# A nanobody against the toxin RelE

## The starting design and how it sits

The target is RelE, the toxin of a bacterial addiction module, and the binder is a nanobody of 123 residues. Structures and binding effects here are inferred by computation, not observed in experiments. Numbering is sequential along each chain, with no antibody scheme.

Target sequence: MTYRVLLKKNASKQFASLSEKDQKRVLASLNELRVHPYAGKKLHGDLQGLWSIRVWPYRIIYTVEKKIVTVTVVSIGDRKNIYKKLKSYCSKCG

Starting nanobody: QVQLQESGGGLVQAGGSLRLSCAASGQTSRIRIMGWFRQAPGKEREFVALIFRSSGNTYYADSVQGRFTISRDNAETTVYLQMNSLKPEDTAVYYCAALVQGSDDILSFELYWGQGTQVTVSS

Here is the predicted structure of the unmutated complex.
Amino acid sequence: MTYRVLLKKNASKQFASLSEKDQKRVLASLNELRVHPYAGKKLHGDLQGLWSIRVWPYRIIYTVEKKIVTVTVVSIGDRKNIYKKLKSYCSKCG
Amino acid sequence: QVQLQESGGGLVQAGGSLRLSCAASGQTSRIRIMGWFRQAPGKEREFVALIFRSSGNTYYADSVQGRFTISRDNAETTVYLQMNSLKPEDTAVYYCAALVQGSDDILSFELYWGQGTQVTVSS
Repeated sequence: MTYRVLLKKNASKQFASLSEKDQKRVLASLNELRVHPYAGKKLHGDLQGLWSIRVWPYRIIYTVEKKIVTVTVVSIGDRKNIYKKLKSYCSKCG
Repeated sequence: QVQLQESGGGLVQAGGSLRLSCAASGQTSRIRIMGWFRQAPGKEREFVALIFRSSGNTYYADSVQGRFTISRDNAETTVYLQMNSLKPEDTAVYYCAALVQGSDDILSFELYWGQGTQVTVSS
């Protein structure tokens, strides 16, 4: 079963801002999600329902909607930005 | 809204050459990037080559650098992969891929793939 892979507005903007070499590396990882949508790390807590894959130094955050056979990339960011956003989402983490 | 049709796969002896084609149809003016990936039996899928439409810049995996060349025909929205000095290690299913800008939002992208074409390099 092969999944559609699309990038939402925010993720598309983040992708377009990458160098061509980094865009290549991200595309290679997104192609993997086409066949293995659950290859990433499942996120928990306030981020439940999201998945993450690493394309150093970046993280790619995505959802999987099995009913419509679609992977949707919601964010692409460096490790610091994703860490900061995770802390922002997790009020009880302090 | 974009369809990718691959051709040119087959059986070839080591040291030989083969040329793959990928013809795009549909909303081809929105294609931003095209390229090739491959998957050998029992191995992970790997990047092979990409061409960026606006710049014309090309990028290759280390394993094929100097042997494979990606090119395009802008008039026909077709990309090619010329594979020279083929090795048994190049045996794989080759997939065409395209990153396409969405029709309603210039910042939305969708990634499209072909069904793949088999390349077999005999020793």

The nanobody lies across a helical face of the target and the strand beside it. In CDR2, S55, N57 and Y59 hydrogen bond to target E20, while F52 rests on target E20 and Q23. Binder F47, L50 and Y59 gather around target K24. I33 of CDR1 and L99 of CDR3 cover the target's hydrophobic F15 and L27.

Further along CDR3, F109 and L111 pair backbone to backbone with target L7 and V5, and E110 forms a salt bridge with target R4. Framework residues F37, R45 and W113 meet the target around N31.

Each step makes one substitution in the reference, meaning the best design so far.

## The helical face

Step 1, L99I in CDR3, is predicted to be strongly unfavorable for binding. The leucine lies against target F15 and L27, but the variant has no reliable pose, so its contacts are unknown. Isoleucine is just as large and hydrophobic, which suggests that branching next to the backbone is the difficulty.

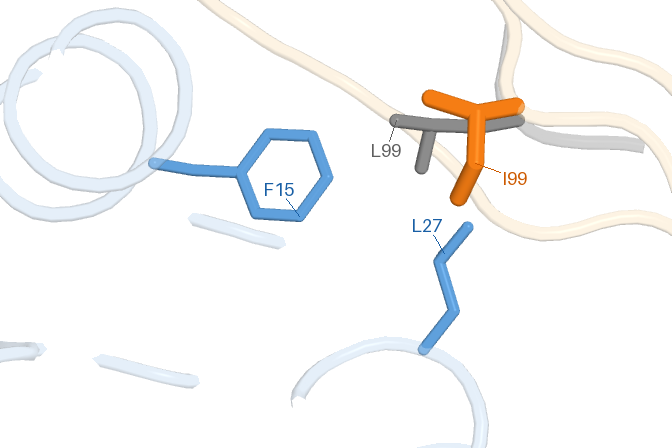
L99I beside target F15 and L27, with the old side chain in gray, the new one in orange and target residues in blue. Here and below, any dashes link polar atoms that lie close in one sampled model; some don't hold up in repeat predictions, and the text doesn't count them.

Step 2, Y59P in CDR2, brings a decrease in computed binding. The tyrosine hydrogen bonds to target E20 and lays its ring along E20, K21 and K24. Proline lacks both the hydroxyl and the reach, and may also distort the backbone. The model cannot place this variant with confidence.

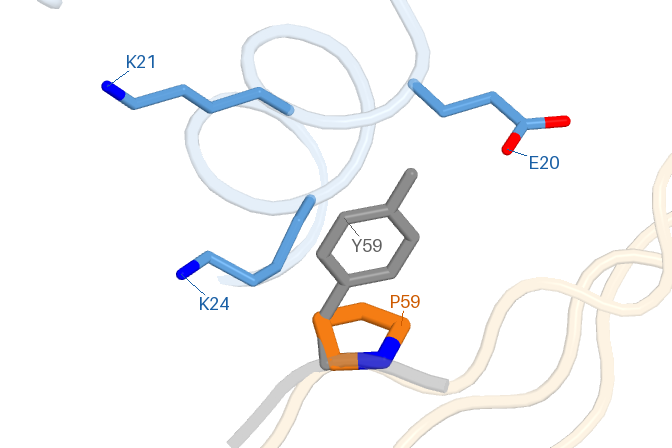
Y59P with target E20, K21 and K24.

In step 3, the F52H variant is predicted to bind far worse. The phenylalanine leans on target E20 and Q23, and no dependable pose emerges without it. Although those residues have polar tips, their stems are hydrocarbon, and the smaller, more polar histidine probably covers them less well.

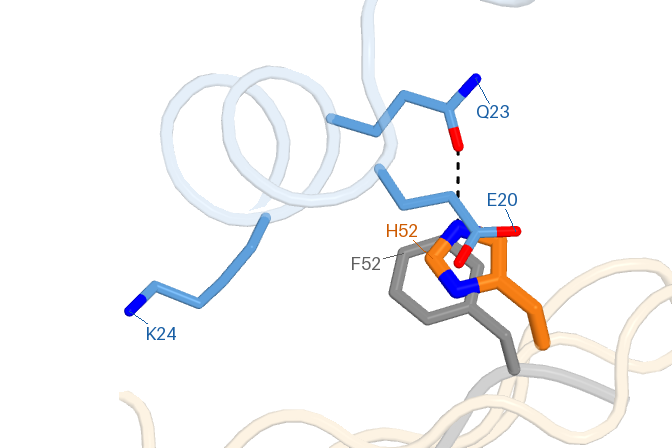
F52H near target E20, Q23 and K24.

Step 4 tries F52Y, a mutant expected to bind less tightly than the reference, though the drop is smaller than with histidine. Its pose is also uncertain. Tyrosine keeps the ring that meets target E20 and Q23 and adds only a hydroxyl, so the two results suggest that this site prefers a wholly nonpolar ring.

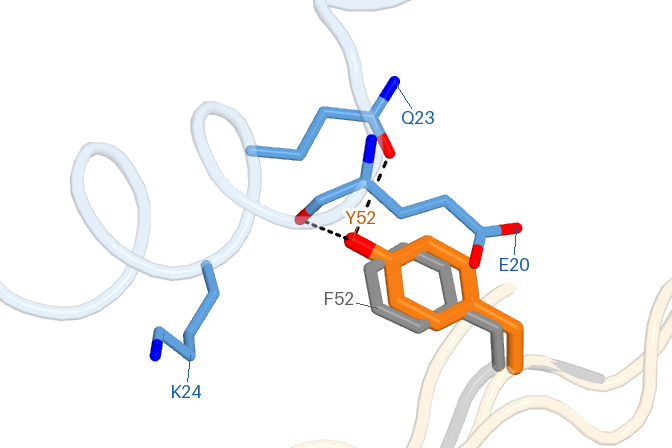
F52Y near target E20, Q23 and K24.

Against the reference, the L50F variant of step 5 ranks far lower for predicted binding. This CDR2 leucine sits against target K24, as do binder F47 and Y59. A further ring may overcrowd the lysine, though no trustworthy pose is available to confirm that. The starting design remains the reference.

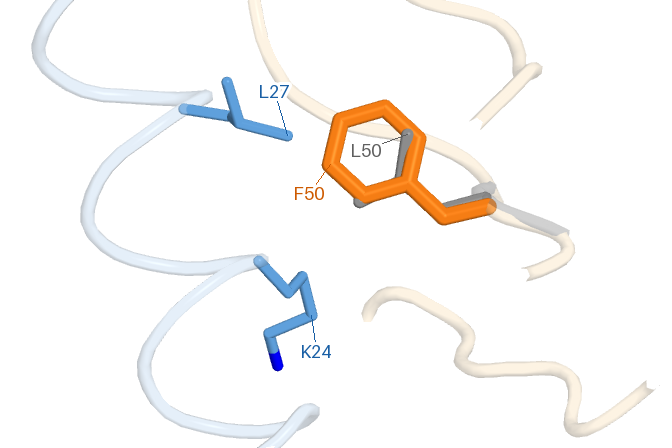
L50F with target K24 and L27.

## CDR3 and the target's strand

With L107G in step 6, modelled recognition of the target is better, and the variant becomes the reference. The leucine's only steady contact is a backbone hydrogen bond to target S12, a residue that the glycine merely grazes. New hydrogen bonds appear elsewhere, from binder S108 to the backbone of target L7 and through a backbone link between binder R45 and target N31. Removing a side chain with little to do may let the loop settle.

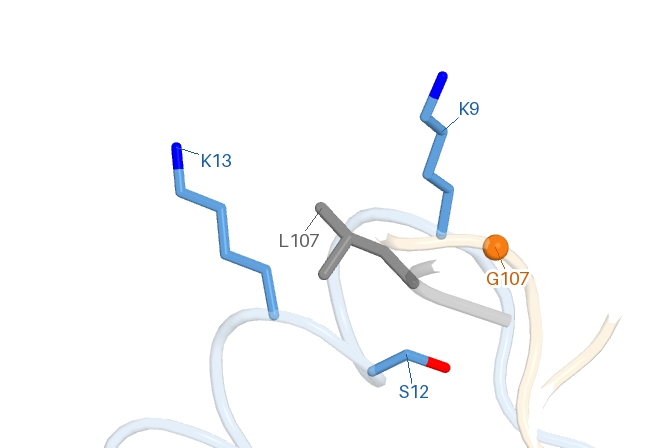
L107G with target K9, S12 and K13.

Step 7, S108V, has essentially no predicted effect on binding. The serine's hydrogen bond to the backbone of target L7 gives way to valine packing against target L6 and K8. The exchange appears to be even, and serine stays.

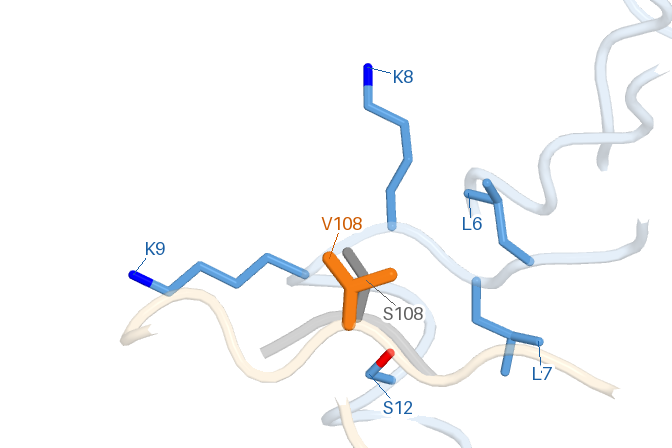
S108V alongside target L6, L7, K8, K9 and S12.

Step 8, L111N, produces a large decrease in computed binding and leaves the pose unresolved. The leucine pairs with the backbone of target V5, and in the starting model its side chain lies among target V5, L27 and L30. Asparagine could in principle keep the backbone bond, so the likely cost is a polar amide in hydrophobic surroundings.

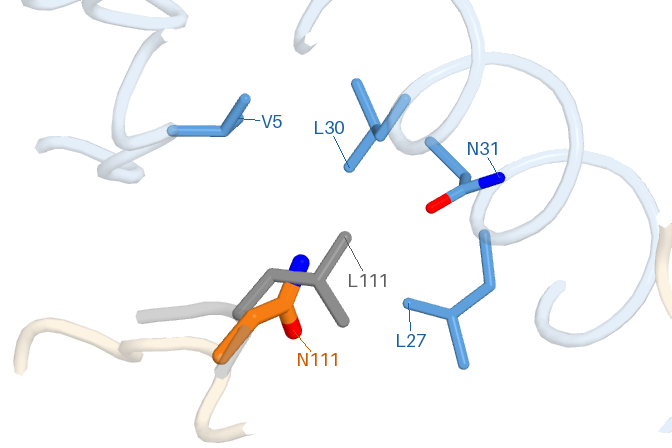
L111N among target V5, L27, L30 and N31.

The L99M variant of step 9 is predicted to bind about as well as the reference, and is not kept. Methionine touches target F15 and L27 just as leucine does, although binder E44 and R45 lose their hydrogen bonds to target H36 and N31. Like leucine, methionine has no branch next to the backbone, which supports the reading of step 1.

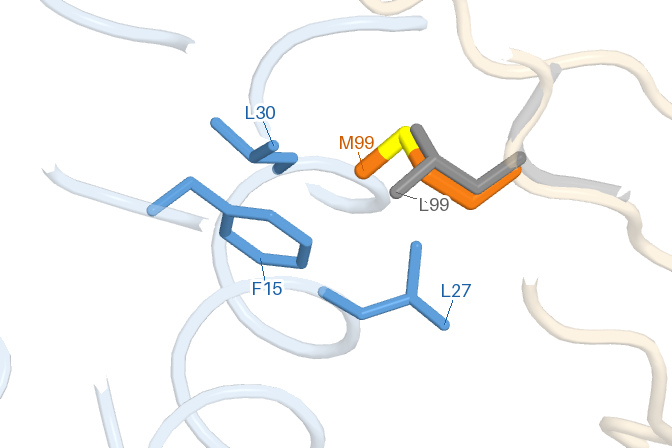
L99M with target F15, L27 and L30.

In step 10, the G107D mutant should, by prediction, bind more weakly than the reference. Where glycine only brushes target S12, aspartate presses against target K9. Binder I106 loses its own contact with K9, and binder E110 comes away from target L6. The new side chain seems to gain its contact at the expense of its neighbors.

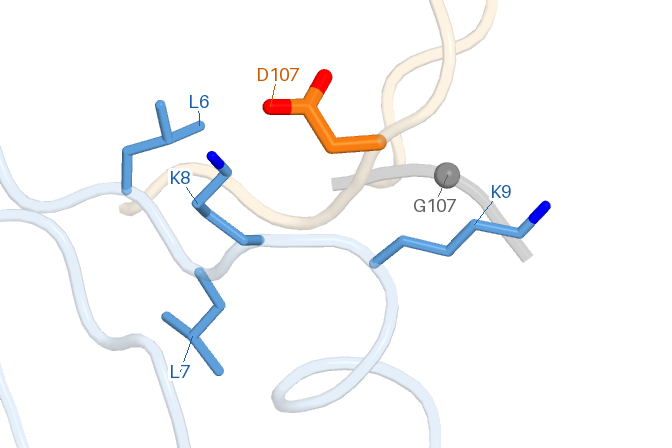
G107D beside target L6, L7, K8 and K9.

Step 11, F109M, ranks above the reference for predicted binding and is carried forward with L107G. Methionine keeps the backbone hydrogen bonds to target L7 and S12 and still rests on S12. However, it gives up the ring's packing on target L7 and F15, and binder S108 loses its bond to L7. These losses do not explain the gain; a slimmer, flexible side chain may simply fit with less strain.

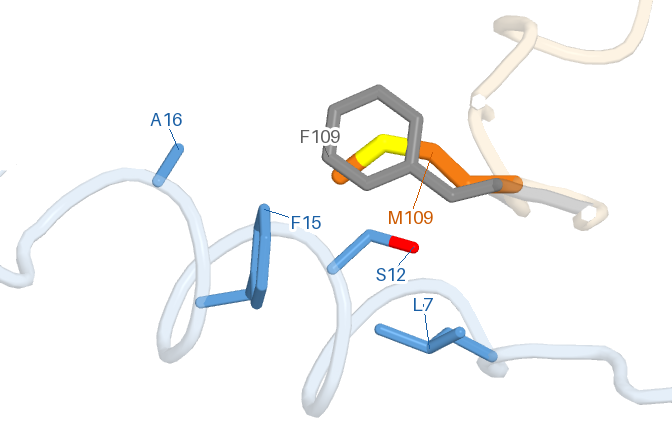
F109M with target L7, S12, F15 and A16.

With L111Y in step 12, modelled recognition is poorer. Tyrosine preserves the backbone pairing with target V5 and packs against target V5, L30 and N31, but binder R45 no longer rests on target R34. The ring may be too bulky here. Together with the asparagine result, this points to a medium-sized, nonpolar side chain at 111.

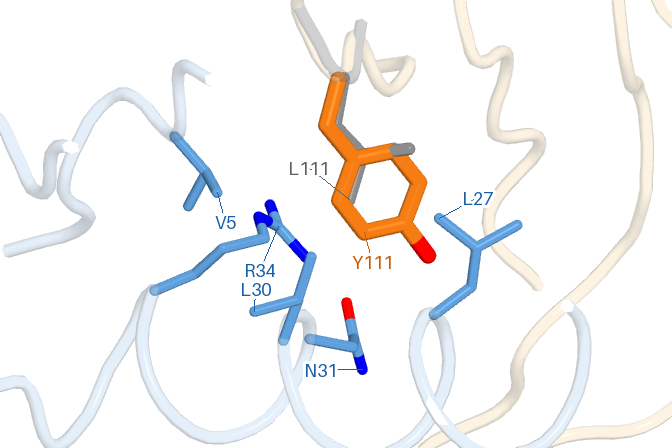
L111Y among target V5, L27, L30, N31 and R34.

Step 13 repeats G107D, now with M109 present, and it is again predicted to be unfavorable. Aspartate retains the backbone hydrogen bond that glycine makes to target S12 in this reference, and adds packing and a salt bridge with target K9. Meanwhile binder R45 loses its hold on target N31 and R34. An attractive charge pair evidently need not improve the interface as a whole.

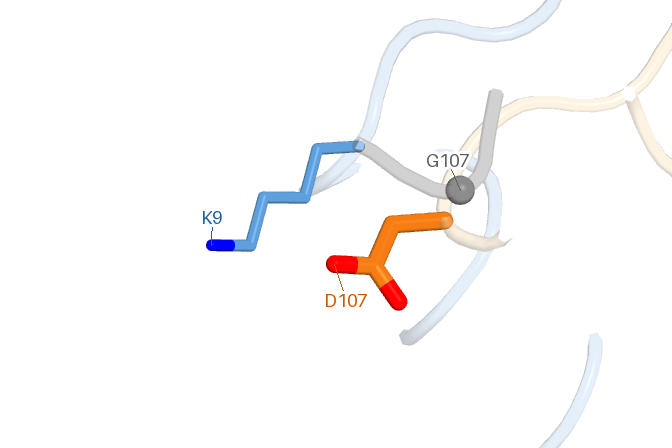
G107D with target K9.

Step 14 returns to S108V and finds almost no change in computed binding. The serine now only skims target L7, K8, K9 and S12, while valine sits against K8. With similar outcomes in both backgrounds, the position looks tolerant of either small residue, and serine is retained.

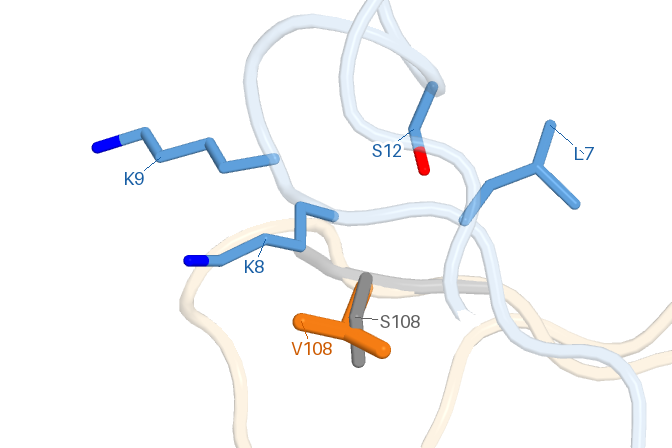
S108V alongside target L7, K8, K9 and S12.

The I106T variant of step 15 is expected to bind about as well as the reference, and is set aside. Neither side chain makes more than glancing contact with target K9. Binder L111 gains packing on target V5, L27 and L30 while binder R45 loses its contacts with target N31 and R34, shifts that may offset each other.

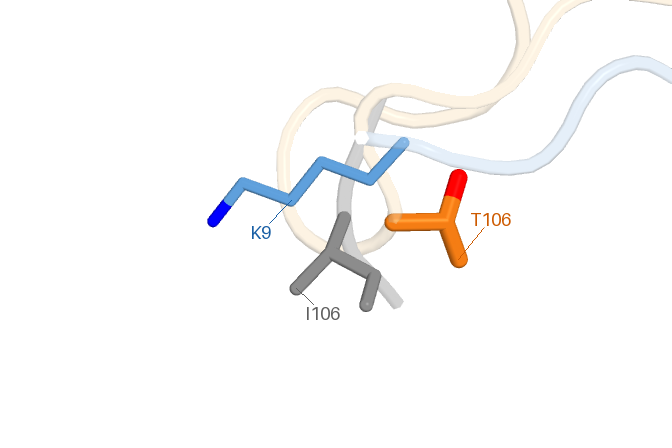
I106T with target K9.

In step 16, the G107P mutant should bind much as the reference does, according to the model, so glycine stays. Proline trades the backbone hydrogen bond to target S12 for packing against target K9. Because rigid proline matches glycine, flexibility is unlikely to be what this position needs. Both lack the projecting side chain of leucine or aspartate, so compactness is the more plausible requirement.

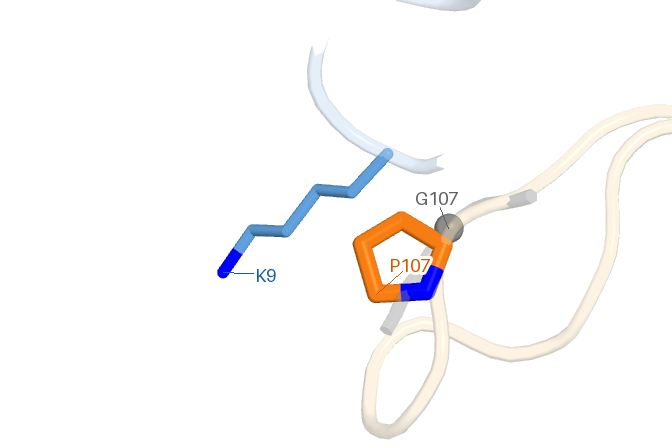
G107P with target K9.

## CDR1 and the helical face

Step 17, R32Y, ranks higher than the reference for predicted binding and is kept. The arginine has no lasting contact with the target, whereas tyrosine packs against target F15 and hydrogen bonds to target Q23. Nearby, contact with target L27 passes from binder L99 to binder L111. Tyrosine probably suits the spot because it offers a ring to a hydrophobic neighbor and a hydroxyl to a polar one. Removing a positive charge near a lysine-rich surface may also help.

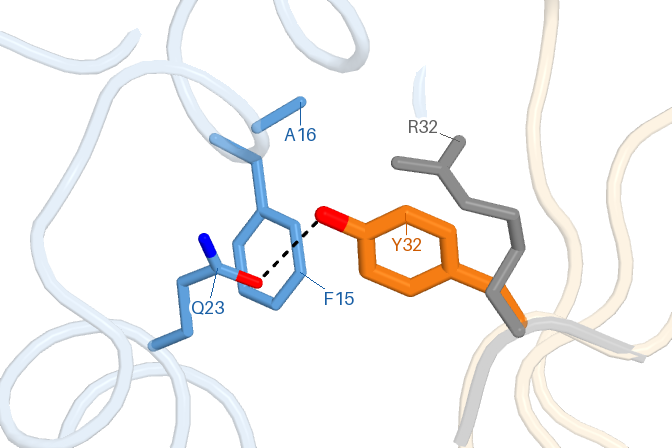
R32Y with target F15, A16 and Q23.

## The interface as a whole

The best design carries R32Y, L107G and F109M. It is predicted to bind far better than the starting nanobody, and its interface is modelled with confidence.

Final nanobody: QVQLQESGGGLVQAGGSLRLSCAASGQTSRIYIMGWFRQAPGKEREFVALIFRSSGNTYYADSVQGRFTISRDNAETTVYLQMNSLKPEDTAVYYCAALVQGSDDIGSMELYWGQGTQVTVSS

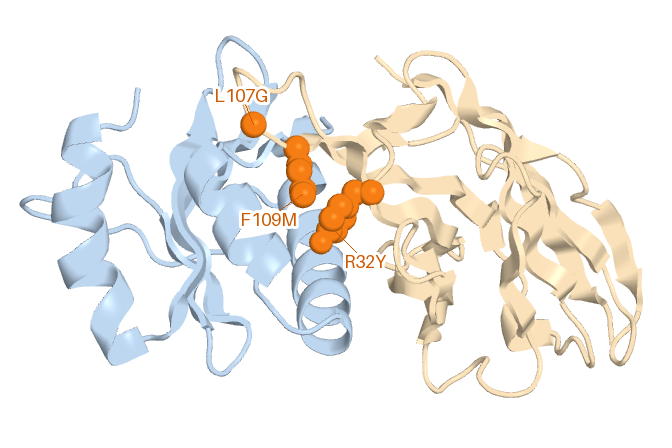
The final complex, with the target in pale blue, the binder in pale orange and the side chains that differ from the start as orange spheres.

On the helical face, the predictions favor nonpolar cover for target F15 and L27, with binder I33, leucine or methionine at 99, and a tyrosine at 32 that also reaches target Q23. Around target E20 and K24, they favor keeping L50, F52 and Y59. A larger ring at 50, a more polar ring at 52, proline at 59 and isoleucine at 99 all lower predicted binding.

Along the strand, the favored designs keep the backbone pairing of binder 109 and 111 with target L7 and V5. Methionine is preferred to phenylalanine at 109, and leucine to asparagine or tyrosine at 111. Position 107 does best with compact glycine or proline, and aspartate is to be avoided there even when it pairs with target K9. Positions 106 and 108 tolerate the modest changes tried.

The E110 salt bridge to target R4, the S55 and N57 bonds to target E20, and the framework contacts around target N31 also carry the final modelled interface. These binder residues are never varied, so the predictions leave their ideal side chains open.